Minibinder design against a Bacteroidota thioredoxin family protein

The target is a thioredoxin family protein from Bacteroidota.

Target sequence: MKIAKGYKNDKMEFKPLENTSQLEKIGEATGTNIIFKHNTTCPISKSVKQKLEQEGDLLPPNTPVFILDLLSHRDISNEVAERFDVPHQSPQLLLIKDGKSIYDEALYDISAKGVADALETSR

Starting binder sequence: MSKEAKERRKELRKLAKEKYGKKFKSPKLFERMLEDQVNFAIENYIKEIKTKGKASDEFWKESTEDMLDNLKDGPNA

Structure prediction before any mutation:
Amino acid sequence: MKIAKGYKNDKMEFKPLENTSQLEKIGEATGTNIIFKHNTTCPISKSVKQKLEQEGDLLPPNTPVFILDLLSHRDISNEVAERFDVPHQSPQLLLIKDGKSIYDEALYDISAKGVADALETSR
Amino acid sequence: MSKEAKERRKELRKLAKEKYGKKFKSPKLFERMLEDQVNFAIENYIKEIKTKGKASDEFWKESTEDMLDNLKDGPNA
Repeated sequence: MKIAKGYKNDKMEFKPLENTSQLEKIGEATGTNIIFKHNTTCPISKSVKQKLEQEGDLLPPNTPVFILDLLSHRDISNEVAERFDVPHQSPQLLLIKDGKSIYDEALYDISAKGVADALETSR
Repeated sequence: MSKEAKERRKELRKLAKEKYGKKFKSPKLFERMLEDQVNFAIENYIKEIKTKGKASDEFWKESTEDMLDNLKDGPNA
């Protein structure tokens, strides 16, 4: 029996951000990367994650999305705030281009559309 | 919802309003975040009773602290 595919391609891939080496590469990269700070025990963060997954088609496939588990990696979260000069919030999304944060959003305002608009403006 | 769950809900809302109620610039944002946090905590409370027969004082203290911590970023948003 074949498993029917859903109405849209809903397999948005999050890459775990688990160490400082990955963060250094994001800071040195030419191109765009997204960092999504996620608290797995927070219903607001879960709802926003689901919204991003549902809206994944709005994101270009060549912009990796890193997910940072805030409960497991508080030190990396602190380094993100320091390196990119964006005060911490939870949940929070940062769009990093050429090693600098060009867009950030928090809480219920996080959306794939907001990221897509910021990417378009940055071209 | 049981009488105990209703009393727990009232407790959580009271604590959140005492700690953050005047600190949010947007009362609508506060109520939205609070409703989401309280509903989640109560769902976990009910699940804990179903799986373990009771919700310990330690479980409830941790649930309360998690809820309050999850609201802390709202005033700065």

All structures and outcomes here are computed, with each effect judged by scoring a predicted interface and none confirmed by experiment.

1. Leu29Gln/Met33Phe/Phe40Tyr underperforms the starting design in silico. On binder helix 2, Leu29 originally rests against target Tyr108, Met33 against target Ile44, Leu107 and Tyr108, and Phe40 against target Thr41 and Pro43. The variant cannot be placed reliably, so its contacts are unknown. Added polarity or bulk may suit this largely nonpolar surface poorly. The starting design remains the baseline.

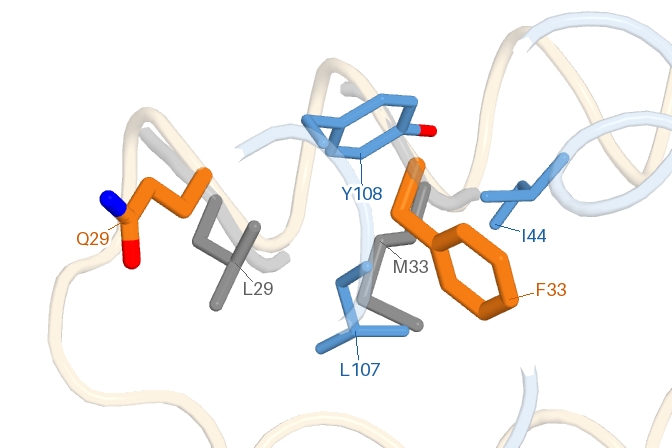
Met33Phe and Leu29Gln overlaid on the earlier pose near target Ile44, Leu107 and Tyr108, with old side chains gray, new ones orange and target residues blue. Here and below, any dashes link polar atoms that lie close in one sampled model; the text follows the consensus of the predictions, so the two can differ.

2. Gln37His/Gly74Asn/Ala77Gln is predicted to bind far better and becomes the baseline. His37 keeps the contact with target Pro43, and Gln77 only grazes target Gln89. Where Gly74 hardly reached target Leu107, Asn74 on helix 3 packs against it and hydrogen-bonds to the target Ser90 backbone. Binder Asp36, Phe40 and Asn70 also gain contacts. The new amide at position 74 is a plausible contributor, though this variant does not separate the mutations.

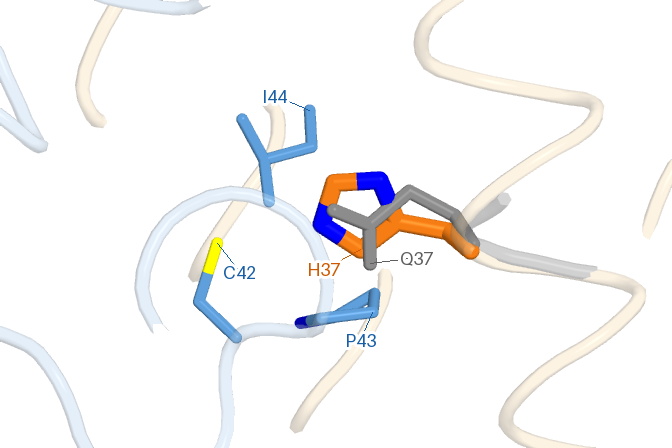
Gln37His beside target Cys42, Pro43 and Ile44.

3. Pro75Ala is superior by the score and is carried forward. Neither residue at this loop position holds a target contact, but binder His37, Asp66 and Asp73 now pack against target Cys42, Thr41 and His88, respectively. Removing proline's backbone restraint may let the end of helix 3 settle closer.

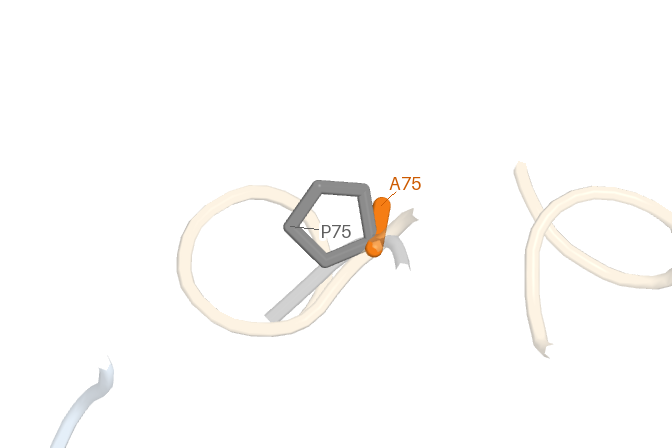
Pro75Ala, with no target residue near enough to draw.

4. Leu29Ser/Phe40Met is far inferior to the baseline by the score and is dropped. Leu29 had covered target Leu107 and Tyr108, and Phe40 target Thr41, Pro43 and Lys46. No dependable pose emerges for the variant. A small, polar serine would probably leave leucine's hydrophobic patch uncovered.

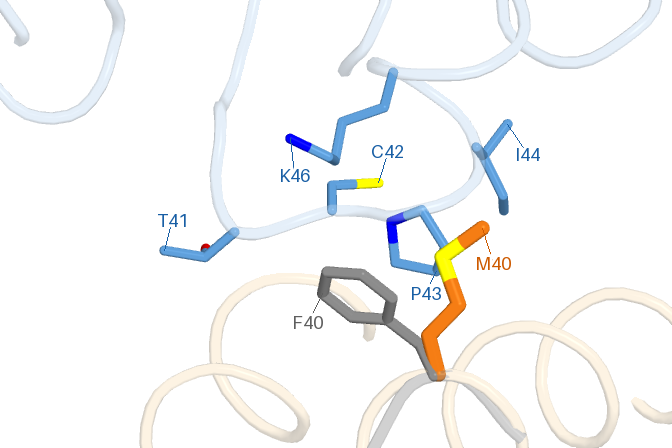
Phe40Met overlaid on the earlier pose near target Thr41, Pro43 and Lys46.

5. Phe40Met/Asp66Glu scores about level with the baseline, which stays. Met40 retains target Pro43 but gives up Thr41 and Lys46, while Glu66 meets target Thr41 as aspartate did. Since methionine is tolerated here, Leu29Ser is the likelier cause of the loss in variant 4.

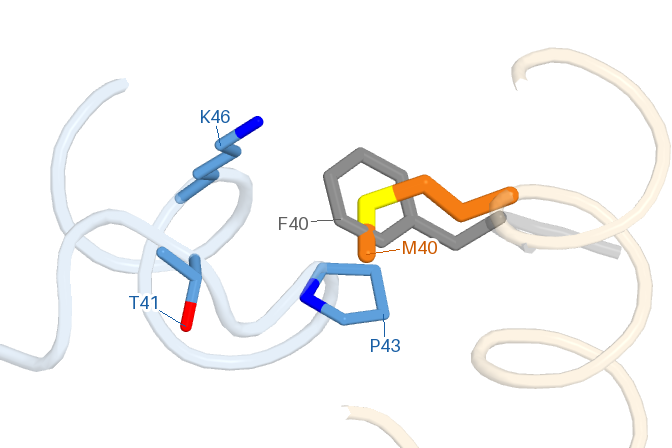
Phe40Met with target Thr41, Pro43 and Lys46.

6. Phe40Tyr is predicted to be harmless, but brings no gain and is not kept. The ring still lies against target Pro43 and Lys46, though no longer Thr41, and binder Asn74 loses its hydrogen bond to target Gln89. The added hydroxyl appears to offer little.

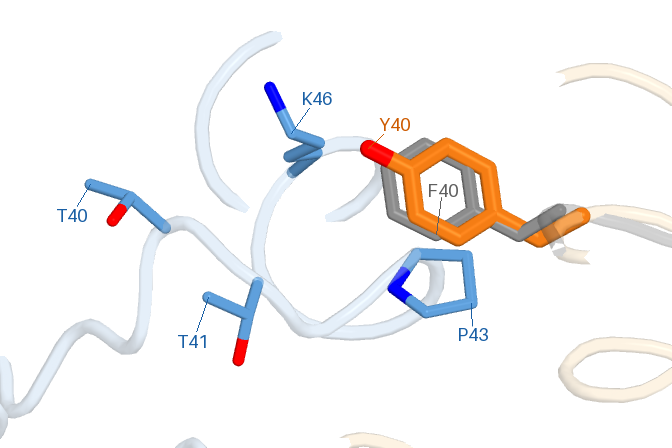
Phe40Tyr among target Thr40, Thr41, Pro43 and Lys46.

7. Leu29Val/Met33Thr/Asp73Phe underperforms severely in silico and is discarded. In the baseline, Asp73 forms a salt bridge with target Arg74 and a hydrogen bond with target His88, neither of which a phenyl ring can supply. The shorter Val29 and Thr33 may also fall short of target Leu107 and Tyr108. Without a trustworthy pose, these explanations remain inferences.

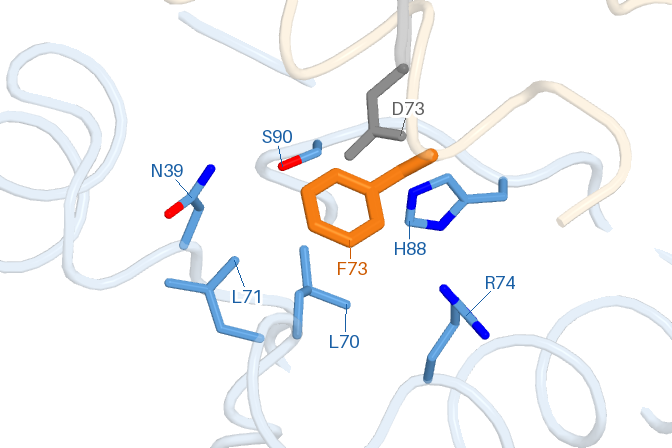
Asp73Phe near target Arg74, His88 and Ser90.

8. Arg9Leu/Lys17Arg outperforms the baseline in silico, and both mutations are adopted. These helix 1 positions have no persistent target contact before or after, so the contacts do not explain the gain.

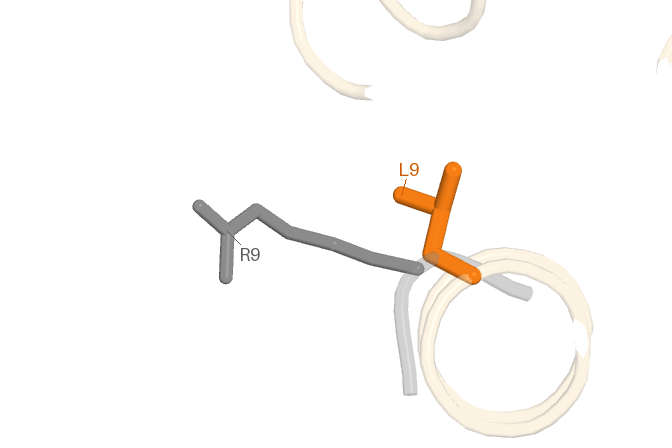
Arg9Leu, with no target residue in drawing range.

9. His37Asn/Asn70Trp is predicted to bind much worse and is set aside. His37 had packed against target Cys42 and Pro43, with Asn70 also against Cys42. The variant's placement is uncertain. Tryptophan may be too large for this site, and asparagine may cover less of it than the histidine ring.

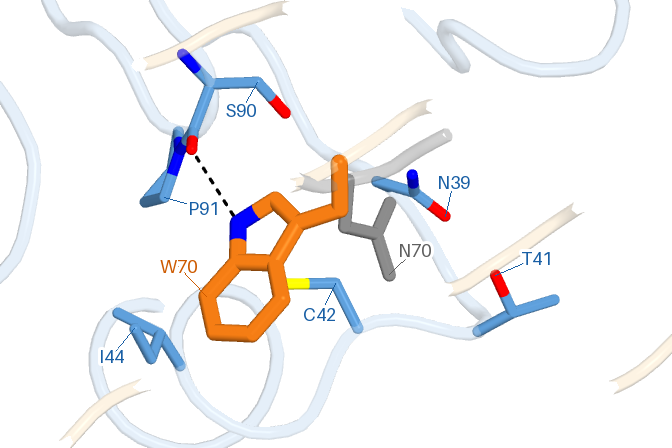
Asn70Trp near target Asn39, Thr41, Cys42 and Ser90.

10. Lys6Glu/Lys19Glu/Lys72Glu is predicted to be helpful and gives the new baseline. None of these positions, on helices 1 and 3, consistently touches the target with either side chain. The charge reversals could act at long range or within the binder, but no direct contact accounts for the result.

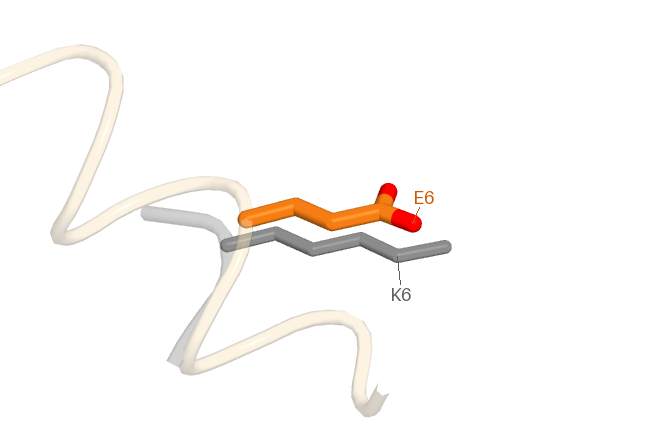
Lys6Glu, with no target residue close enough to show.

11. Arg32Leu/Asp66Tyr/Asn74Ser is markedly inferior by the score and is not retained. It replaces Arg32 against target Tyr108, Asp66 against target Thr41, and Asn74, which hydrogen-bonds to target Gln89 and the Ser90 backbone. Serine may be too short to make both bonds, but the variant has no reliable pose and any of the mutations could be responsible.

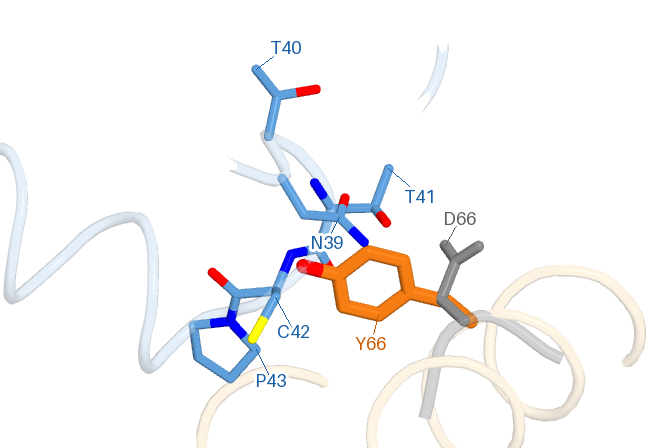
Asp66Tyr overlaid on the earlier pose near target Thr40, Thr41 and Cys42.

12. Gln77Thr leaves the score essentially unchanged, so Gln77 stays. Threonine preserves the packing against target Gln89 and adds a hydrogen bond to it, while binder His37 loses touch with target Cys42. A bond at the chain's end may gain little over one to water.

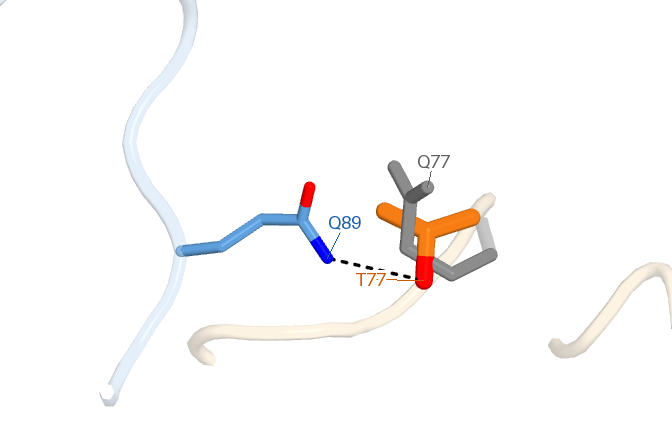
Gln77Thr next to target Gln89.

13. Arg32Glu/Asp36Glu is predicted to bind worse, and the baseline holds. Both positions still contact target Tyr108, and Glu36 keeps the hydrogen bond to it while also reaching target Pro43 and Ile44. However, binder Met33 loses target Tyr108 and binder His37 loses target Cys42. Two glutamates a helical turn apart may repel each other and disturb neighboring packing.

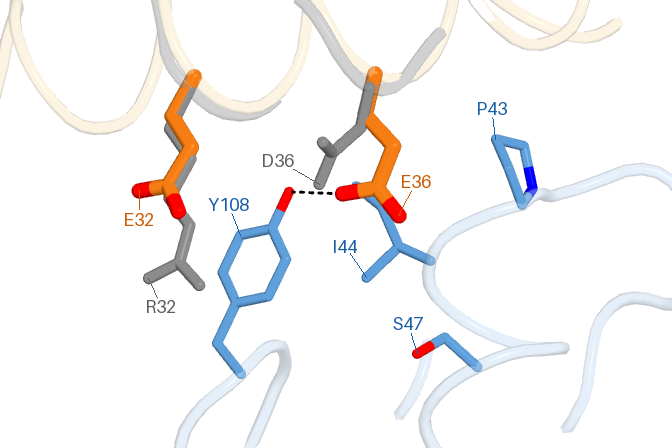
Asp36Glu and Arg32Glu with target Pro43, Ile44, Ser47 and Tyr108.

14. His37Arg is predicted to be very harmful and is rejected. Histidine had fitted against target Cys42 and Pro43, whereas the arginine variant finds no convincing placement. A long, charged side chain probably fits poorly against these compact, largely nonpolar residues.

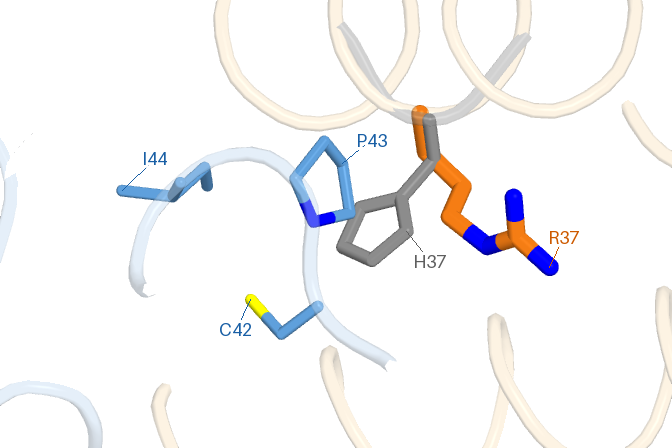
His37Arg overlaid on the earlier pose beside target Cys42, Pro43 and Ile44.

15. Asp73Val underperforms by a wide margin in silico, so Asp73 stays. Valine packs against target Gln89 and Ser90 but forfeits the salt bridge to target Arg74 and the hydrogen bond to target His88. The hydrogen bonds of binder Asn70 and Asn74 also change. This single mutation suggests that nonpolar packing cannot replace the carboxylate here, consistent with variant 7.

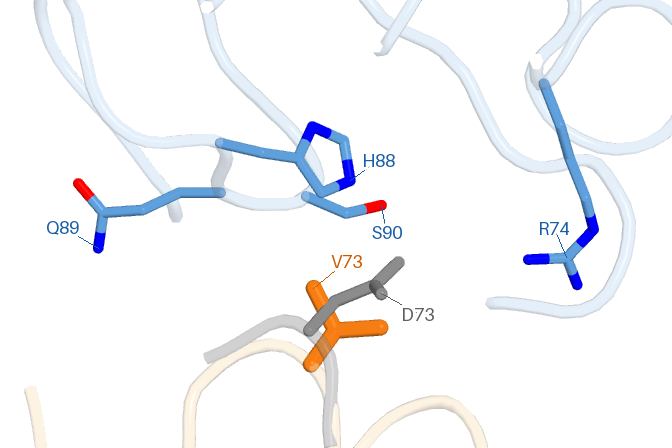
Asp73Val among target Arg74, His88, Gln89 and Ser90.

16. Arg32Lys/Asn74Gly is far inferior by the score and is dropped. Lys32 still lies against target Tyr108, but Gly74 loses asparagine's hold on target Gln89, Ser90 and Leu107. Binder Met33 and His37 lose some packing, and new hydrogen bonds from binder Asn70 and Gln77 do not compensate. The missing amide is the likelier cause, in line with variant 2, although it is not tested alone.

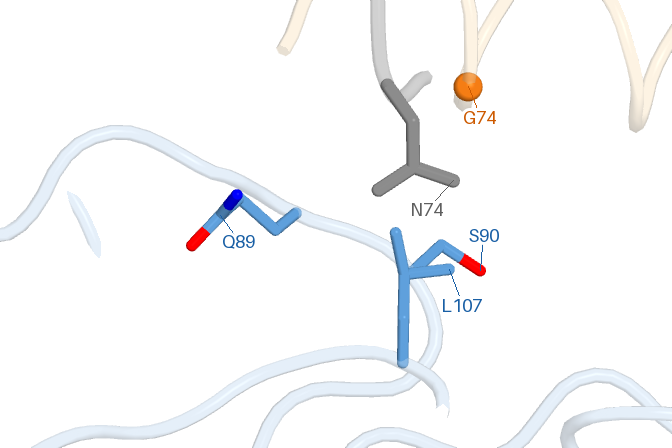
Asn74Gly with target Gln89, Ser90 and Leu107.

17. Arg32Asp/Phe40Ala/Asp66Lys is predicted to bind far worse, leaving the baseline in place. It reverses the charges next to target Tyr108 and Thr41 and removes the ring that covered target Pro43 and Lys46. The pose is too uncertain to read new contacts, and lost packing and altered charge could both contribute.

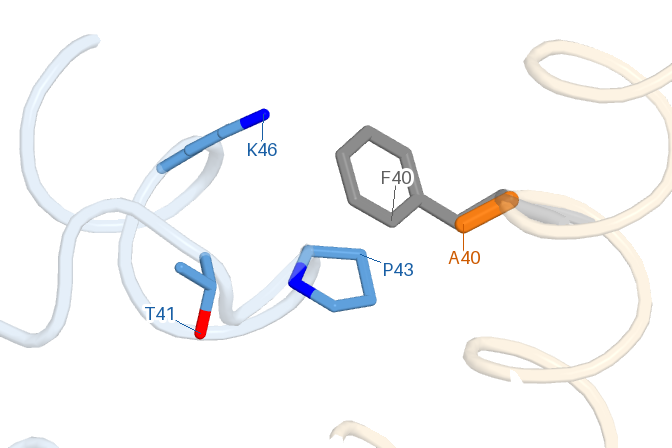
Phe40Ala near target Thr41, Pro43 and Lys46.

18. His37Val/Phe40Tyr/Asn74Val strongly underperforms in silico and is not adopted. Val37 and Tyr40 keep only target Pro43, while Val74 loses asparagine's hydrogen bonds and merely brushes target Ile44. The binder shifts, pulling its Leu29 and Met33 off target Leu107. Because Phe40Tyr alone was neutral on an earlier baseline, the valines are the more probable source of the loss.

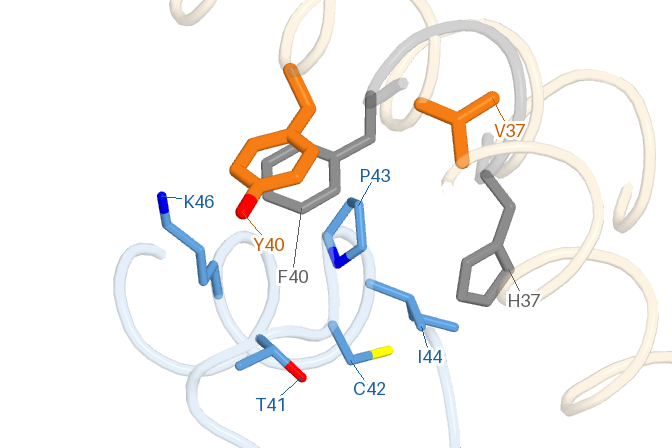
Phe40Tyr and His37Val near target Cys42, Pro43 and Lys46.

19. Glu7Lys is neutral by the score and is not carried forward. Neither side chain at this helix 1 position makes a lasting target contact. The result cautions against reading variant 10 as a general preference for negative charge.

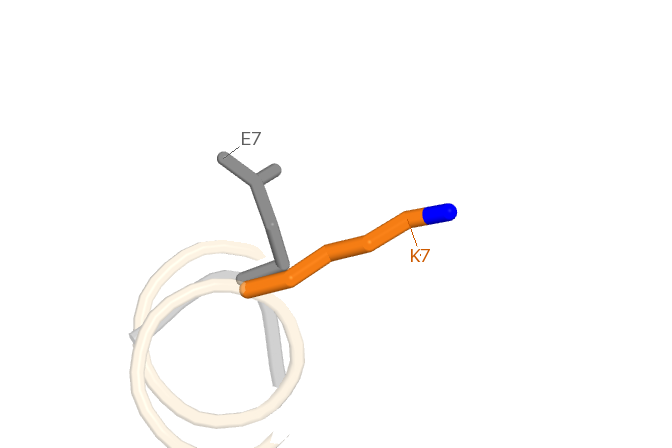
Glu7Lys, with no target residue near enough to appear.

The best design is variant 10, which has a confidently modelled interface and is predicted to bind far better than the start. It carries Lys6Glu/Arg9Leu/Lys17Arg/Lys19Glu/Gln37His/Lys72Glu/Gly74Asn/Pro75Ala/Ala77Gln.

Final binder sequence: MSKEAEERLKELRKLAREEYGKKFKSPKLFERMLEDHVNFAIENYIKEIKTKGKASDEFWKESTEDMLDNLEDNANQ

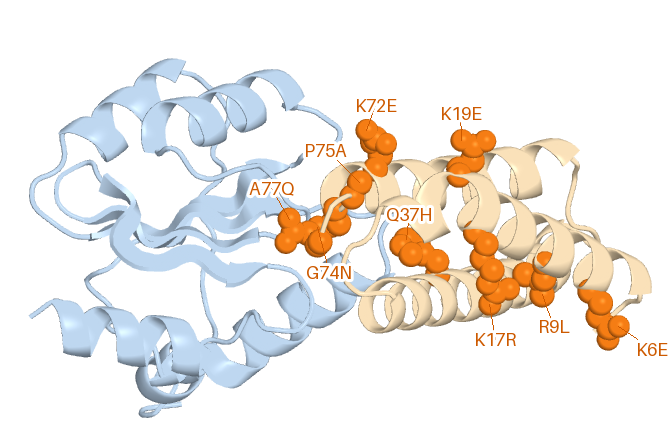
The whole final complex, with the target pale blue, the binder pale orange and side chains that differ from the start as orange spheres.

The predictions favor a binder whose helix 2 covers the target's nonpolar surface. Hydrophobic Leu29 and Met33 lie on the patch formed by target Ile44, Leu107 and Tyr108, while binder Arg32 packs against that tyrosine and binder Asp36 hydrogen-bonds to it. A compact histidine at binder position 37 suits target Cys42 and Pro43. Position 40 accepts several large side chains against Pro43, including phenylalanine, tyrosine and methionine.

On helix 3, the predictions favor small polar groups: Asn70 beside target Cys42 and Ser90, the Asp73 carboxylate facing target Arg74 and His88, and the Asn74 amide bonding to target Gln89 and the Ser90 backbone. Away from the interface, they favor Ala75 and the grouped mutations of variants 8 and 10, for less certain reasons.

The clearest substitutions to avoid are arginine at binder position 37 and a hydrophobic residue at 73. Combined mutations also argue, less directly, against shrinking Leu29 or making it polar, replacing Met33 or Asn74, adding bulk at 70, and pairing glutamates at 32 and 36.